Interviewer: The starting design is an antibody Fv with these sequences: VH: EVQLVQSGAEVKKPGSSVKVSCKASGGIFSNYAYSWVRQAPGQGLEWMGVIFPKKGFTNYAQKFQGRVTITADESTSTAYMELSSLRSEDTAVYYCARFDFIGDTIDYWGQGTLVTVSS VL: NFMLTQPHSVSESPGKTVTISCTRSSGDDVELEIQWYQQRPGSAPTTVIYEEDERPSGVPDRFSGSIDSSSNSASLTISGLKTEDEADYYCQSLDLSTLAFVFGGGTKLTVL

Its target is a DUF1659 domain-containing protein from Jeotgalibacillus: MAVSYVSDVKLRLVFEDGLKQDGTPVLKRKTLSRIRFAATADQLHNTAQALSSLCSYSLIDTERVETSGIQPF

In silico complex, binder last:
Amino acid sequence: MAVSYVSDVKLRLVFEDGLKQDGTPVLKRKTLSRIRFAATADQLHNTAQALSSLCSYSLIDTERVETSGIQPF
Amino acid sequence: EVQLVQSGAEVKKPGSSVKVSCKASGGIFSNYAYSWVRQAPGQGLEWMGVIFPKKGFTNYAQKFQGRVTITADESTSTAYMELSSLRSEDTAVYYCARFDFIGDTIDYWGQGTLVTVSS
Amino acid sequence: NFMLTQPHSVSESPGKTVTISCTRSSGDDVELEIQWYQQRPGSAPTTVIYEEDERPSGVPDRFSGSIDSSSNSASLTISGLKTEDEADYYCQSLDLSTLAFVFGGGTKLTVL
């Protein structure tokens, strides 16, 4: 039997910086590491919105990225 | 190469205003945020406020709300900080500094502008 | 709304190692991101560490940064101390609830 546990949480911000020649968006990503495990979706959303006010890109997505370790017991 | 060049030293009387300029070179001026930070003699760094010209965003430290105005002129690539109702405790070196959170930014500082408020 | 607390001064001999702490008061921010600045007398500050542990080009590798999220703190470590490292050092973070830049009170490093 094995158990999983959260070993890391990251916040990934996806920004749009104009369009490619074929009309699809140019995407840029910024990843914030060392996110508190207890951070809520509301806190992450508010953080992403606040940071978007300090850059020139348009924020189009906010992602919580969890890494879980798998450990036998 | 990024450079922030500030206007020269000023001597002011209590009750007057001062406006310090910060001309930026390197990169696209409006793509960055510009903060103003002051340092009184023998004291630490004190953040005053920030402007992000492209979004028209400004934010001021509560201590300076009502006395500070930060503006920018994209056509000259210049940020400005104006502090009104000057007092002797406003004697300090005033720095501008550039920030870019998204691009793994290294902060760049102007050379500083000494403002002396004396009666 | 938080404060950053640094020791007022530290001292150490040339060739030795010094560590300067920066402790954030309690807060709800989801990440602890710390920058470090060096300020020599009569000069503007310059960045020596950004994003907790990254060095700008031209900063010697004897400067290093670290964080301890459990104690809500960061450290600047300077190994192989040189007399030219004598300066004031400031930590800084962004308060995400107010979008205010917060500076520590500064630490005077003396190299004896």

How does the antibody sit?

Designer: Every structure and binding outcome here is predicted, with no measurement behind it. HC and LC are the antibody's heavy and light chains, each numbered sequentially. The HC loops cover target Phe15, Lys30 and the stretch from Ser52 to Tyr57. The LC rests against helical target residues such as Thr47 and Leu51, and forms salt bridges with target Lys30 and Arg34.

Interviewer: What happens on changing LC valine 30 to leucine?

Designer: The valine nestles among target Ile35, Ala39, Gln43, Leu44 and Thr47, with a backbone hydrogen bond to Arg36. Predicted binding is about the same. Leucine keeps only target Ile35 and Thr47, so the wider packing may be dispensable.

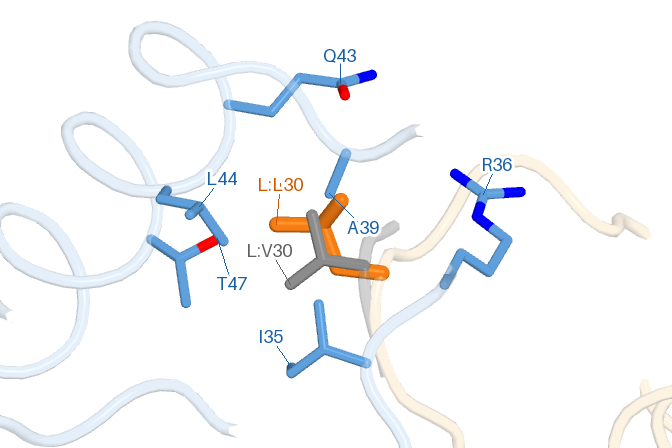
LC valine 30 to leucine, with the old side chain gray, the new one orange, and target residues including Ile35 and Thr47 blue. In every panel, a dashed line is a polar contact in that particular model; the text goes by what most predictions agree on, which may be fewer bonds.

Interviewer: And HC asparagine 31 to glutamine?

Designer: The asparagine just grazes target Ser56. Computed binding holds level. Glutamine brushes target Ser56 and Tyr57, probably too lightly to matter, while HC Phe101 gains contact with target Lys30.

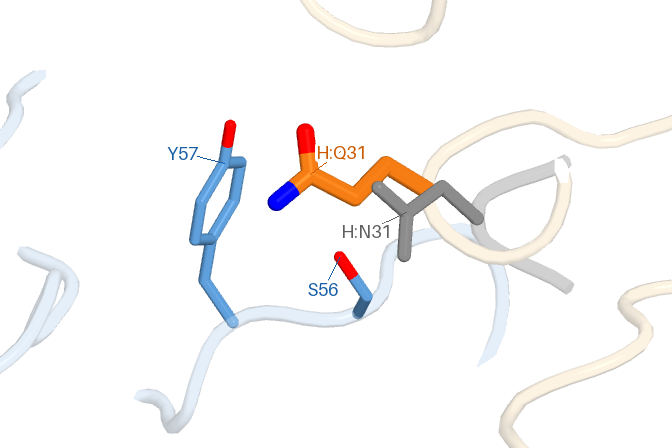
HC asparagine 31 to glutamine, beside target Ser56 and Tyr57.

Interviewer: What about LC glutamate 31 to proline?

Designer: The glutamate lies against target Leu32. Predicted affinity hardly moves. The candidate's placement is too uncertain to say what proline touches.

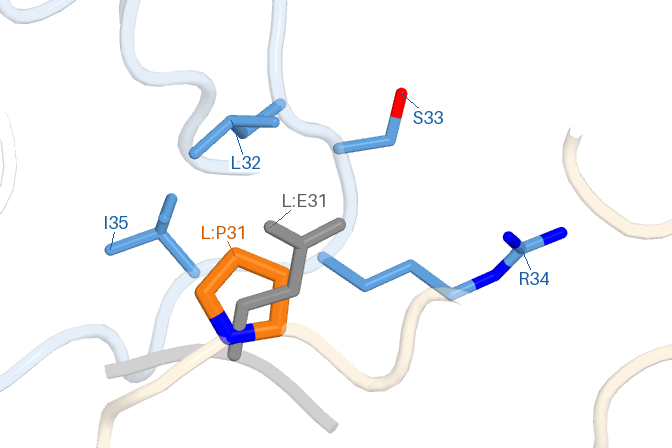
LC glutamate 31 to proline, with target Leu32 through Ile35.

Interviewer: Suppose we pair HC threonine 105 to asparagine with LC valine 30 to isoleucine.

Designer: The threonine has no stable contact, and the valine sits in its niche by target Ile35 and Thr47. The pair comes out about even in the prediction, without a reliable structure to interpret.

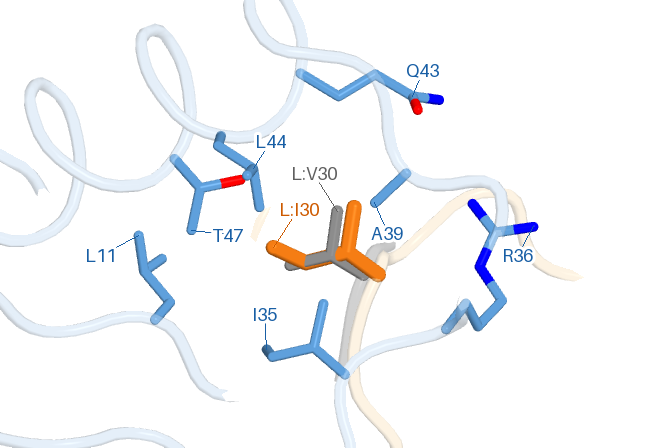
LC valine 30 to isoleucine, among target residues including Ile35, Leu44 and Thr47.

Interviewer: How about LC aspartate 29 to threonine with LC glutamate 51 to aspartate?

Designer: LC Asp29 has a backbone hydrogen bond with target Arg36, and LC Glu51 a salt bridge with target Lys30. Predicted binding is essentially unchanged, so the start remains the working design. Threonine only skims target Arg36, but the shorter acid keeps the bridge, which may explain the tolerance. HC Asn31 settles against target Ser56, and HC Phe101 shifts its packing from target Leu54 to Lys30.

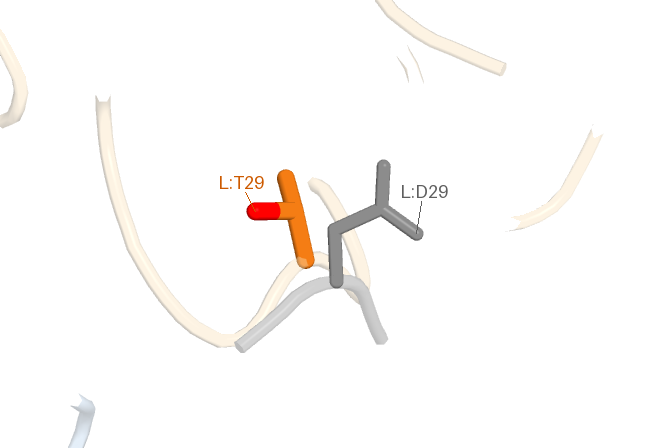
LC aspartate 29 to threonine, with no target residue near enough to draw.

Interviewer: What does HC isoleucine 102 to alanine do?

Designer: The isoleucine touches target Phe15, Lys30, Cys55 and Tyr57. Computed binding stays roughly where it was. Alanine removes much of the side chain, but the model is too uncertain to show why that is tolerated.

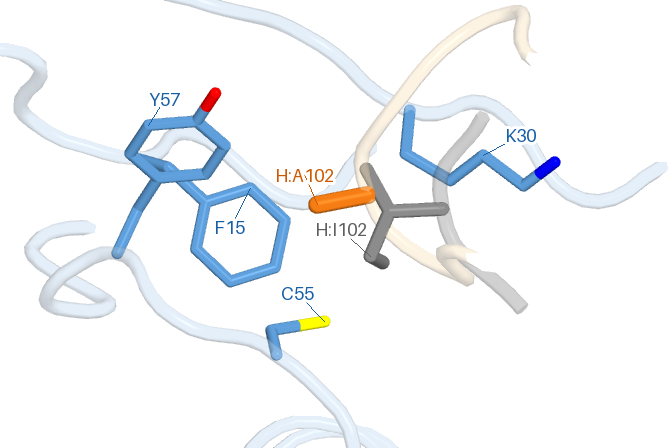
HC isoleucine 102 to alanine, facing target Phe15, Lys30, Cys55 and Tyr57.

Interviewer: And HC isoleucine 102 to phenylalanine?

Designer: Starting from those same isoleucine contacts, this candidate comes out ahead in the prediction and becomes the working design. The ring keeps them and adds target Lys28. Nearby, HC Phe57 picks up target Ser53, HC Phe99 target Leu54, and HC Phe101 target Phe15, although LC Glu51 loses its salt bridge. The benefit may come from broader packing across this patch more than from the ring itself.

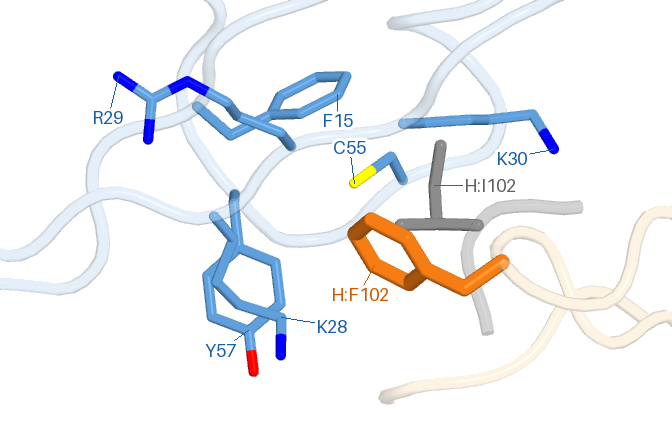
HC isoleucine 102 to phenylalanine, with target Phe15, Lys28, Lys30, Cys55 and Tyr57.

Interviewer: Next door, what about HC phenylalanine 101 to tyrosine?

Designer: That ring lies among target Phe15, Lys30, Leu51, Leu54 and Cys55, and the residue has a backbone hydrogen bond with Lys30. The mutation is predicted to weaken binding and is dropped. Tyrosine rests on target Tyr57 instead. HC Lys54, Phe57 and Phe99 lose contacts, while LC Glu33 and Glu51 gain salt bridges to target Lys30. Burying a hydroxyl without a partner is costly, so this largely nonpolar site probably accommodates it poorly.

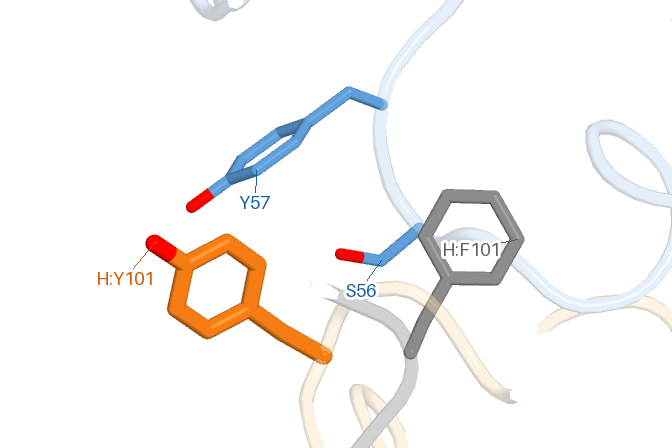
HC phenylalanine 101 to tyrosine, with the old binder laid onto the new pose near target Ser56 and Tyr57.

Interviewer: What comes of LC glutamate 31 to tryptophan plus LC glutamate 52 to tyrosine?

Designer: In the working design, LC Glu31 touches target Leu32 and Ile35, while LC Glu52 lies against target Arg34 in a salt bridge. Predicted affinity is little changed, and neither mutation is kept. Tryptophan retains its neighbours and hydrogen-bonds to the backbone of target Ser33. Tyrosine stays against target Arg34, trading the bridge for a hydrogen bond, and LC Val30 loses target Thr47. Gains and losses may cancel.

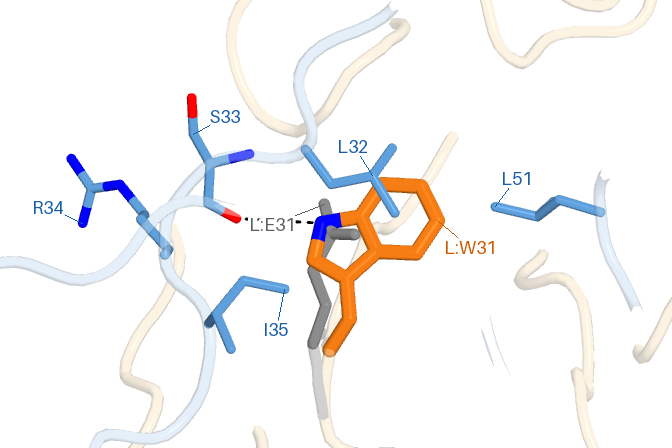
LC glutamate 31 to tryptophan, near target Leu32 through Ile35 and Leu51.

Interviewer: And HC lysine 55 to glutamate with LC glutamate 31 to aspartate?

Designer: The lysine hydrogen-bonds to the backbone of target Ser52 and Cys55, and the glutamate rests on target Leu32 and Ile35. Computed binding goes down, so the working design stands. There is no dependable structure for this candidate. Glutamate cannot donate lysine's hydrogen bonds, which is a plausible cause, but the two mutations' effects cannot be separated.

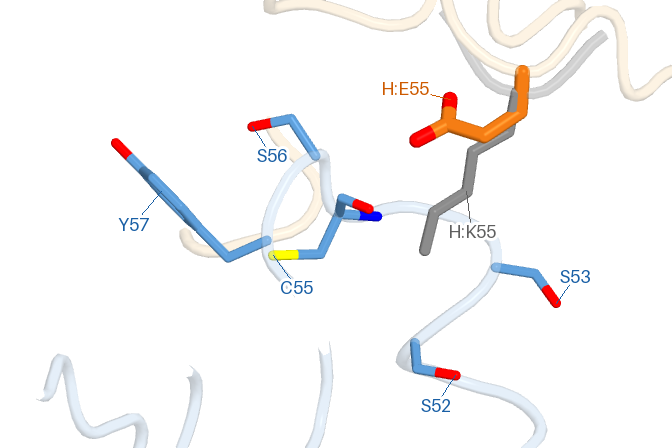
HC lysine 55 to glutamate, with the variant laid onto the earlier design's pose near target Ser52, Cys55 and Ser56.

Interviewer: How does LC glutamate 52 to aspartate fare alongside LC leucine 96 to valine?

Designer: The glutamate pairs with target Arg34, and the leucine covers target Thr47 and Leu51. Predicted affinity rises, and both mutations carry forward. Aspartate keeps the salt bridge, and valine keeps the helix contacts. LC Asp29 now hydrogen-bonds to target Gln43 and takes over the backbone-to-backbone bond with target Arg36 from LC Val30, which also loses target Ala39. HC Asn31 meets target Ser56. Shorter side chains may let the loops settle differently, though neither mutation can be credited alone.

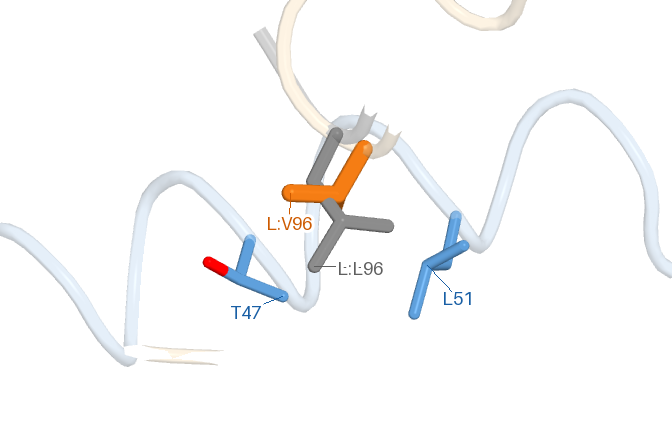
LC leucine 96 to valine, against target Thr47 and Leu51.

Interviewer: What about LC glutamate 33 to proline?

Designer: The glutamate makes only glancing contact with target Lys30, Thr31, Leu32 and Arg34. This candidate is predicted to bind better and becomes the working design. Proline merely brushes target Leu32 and Arg34, while HC Asp104 gains a salt bridge to target Lys30. Proline's own contacts don't explain the result; it may steady the loop by restricting the backbone.

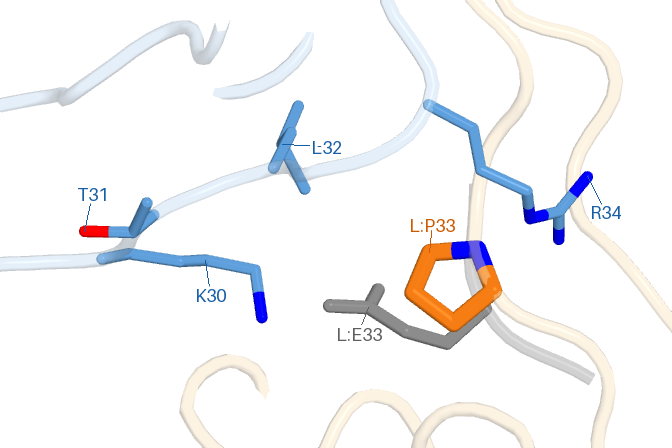
LC glutamate 33 to proline, near target Lys30, Thr31, Leu32 and Arg34.

Interviewer: And HC glycine 103 to lysine?

Designer: The glycine has no consistent contact with the target. The prediction is about level, so glycine stays. Lysine finds no lasting partner either, which probably explains the indifference.

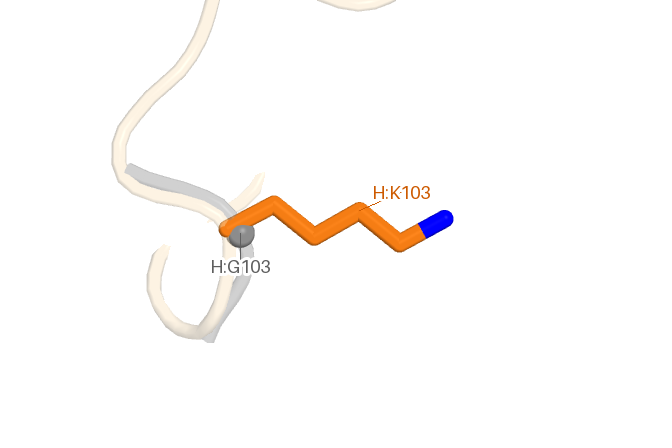
HC glycine 103 to lysine, with no target residue close enough to show.

Interviewer: What happens with HC phenylalanine 102 to valine?

Designer: The ring touches target Phe15, Lys28, Lys30, Cys55 and Tyr57. Computed binding is much the same, and phenylalanine stays. Valine keeps all of those except Lys30. HC Phe101 loses some packing and HC Asp104 its bridge, but HC Lys55 gains contacts with target Ser53, Ser56 and Tyr57, perhaps compensating. An aromatic ring seems unnecessary in this setting.

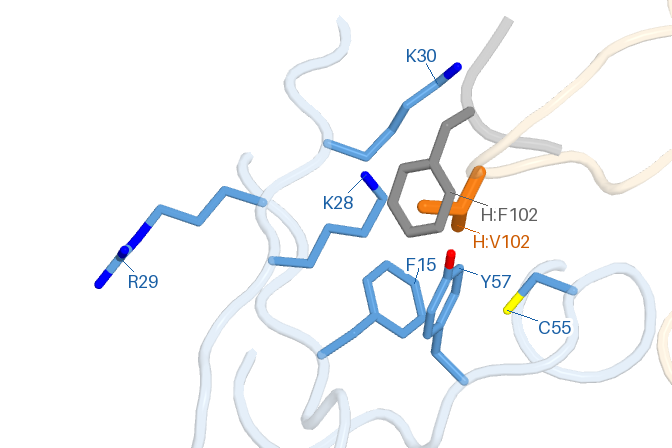
HC phenylalanine 102 to valine, with target Phe15, Lys28, Lys30, Cys55 and Tyr57.

Interviewer: And HC aspartate 104 to leucine?

Designer: The aspartate forms that salt bridge with target Lys30. Computed binding goes up, and the mutation is kept. Leucine lies against the same lysine, while HC Phe101 loses its backbone hydrogen bond there. Lysine has a long hydrocarbon stem, and covering it with leucine may cost less than stripping water from an acid.

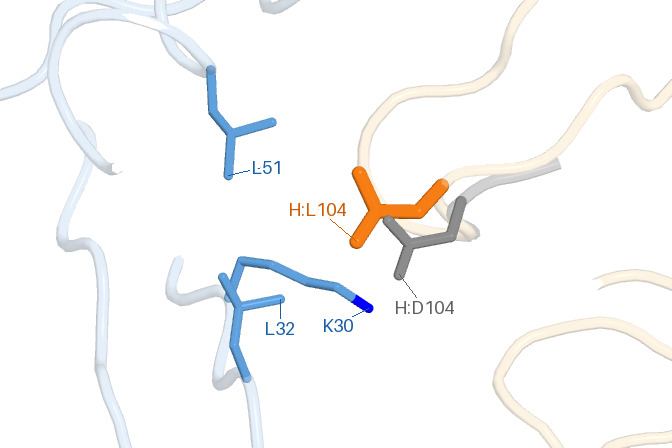
HC aspartate 104 to leucine, beside target Lys30, Leu32 and Leu51.

Interviewer: Which design comes out best overall?

Designer: That one, which is predicted to bind far better than the start. It carries HC Phe102 and Leu104 with LC Pro33, Asp52 and Val96, and its interface is modelled with confidence. Its sequences are: VH: EVQLVQSGAEVKKPGSSVKVSCKASGGIFSNYAYSWVRQAPGQGLEWMGVIFPKKGFTNYAQKFQGRVTITADESTSTAYMELSSLRSEDTAVYYCARFDFFGLTIDYWGQGTLVTVSS VL: NFMLTQPHSVSESPGKTVTISCTRSSGDDVELPIQWYQQRPGSAPTTVIYEDDERPSGVPDRFSGSIDSSSNSASLTISGLKTEDEADYYCQSLDVSTLAFVFGGGTKLTVL

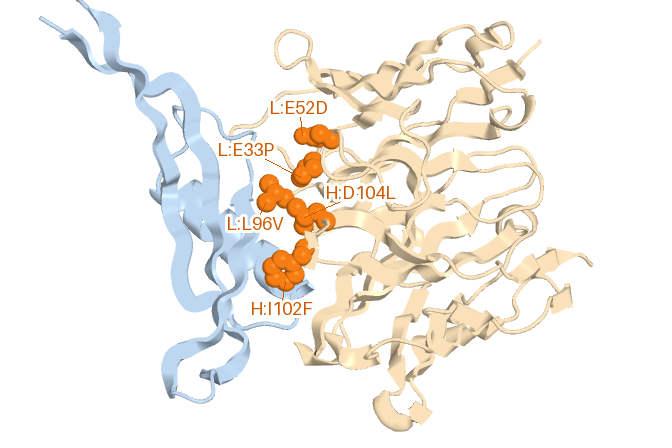
The whole final complex, with the target pale blue, the binder pale orange, and side chains that differ from the start as orange spheres.

Interviewer: So what does this target want from a binder?

Designer: The predictions favor a nonpolar HC surface over target Phe15, Leu51, Leu54, Cys55 and the stem of Lys30. That means phenylalanine at HC 101, leucine at HC 104, and a hydrophobic residue at HC 102, where phenylalanine comes out ahead of isoleucine but valine can match it. HC Phe52, Phe57 and Phe99 surround target Leu54, and HC Lys55 donates hydrogen bonds to the nearby target backbone.

On the LC, they favor acids facing the target's basic residues: Glu51 for target Lys30, Glu31 and Asp52 for target Arg34, and Asp29 for target Arg36, though several of these positions tolerate substitution. They also favor proline at LC 33, and valine at LC 96 together with LC Asp52. The substitutions at LC 30, HC 31 and HC 103 offer little. What they argue against is tyrosine at HC 101, and glutamate at HC 55 combined with aspartate at LC 31.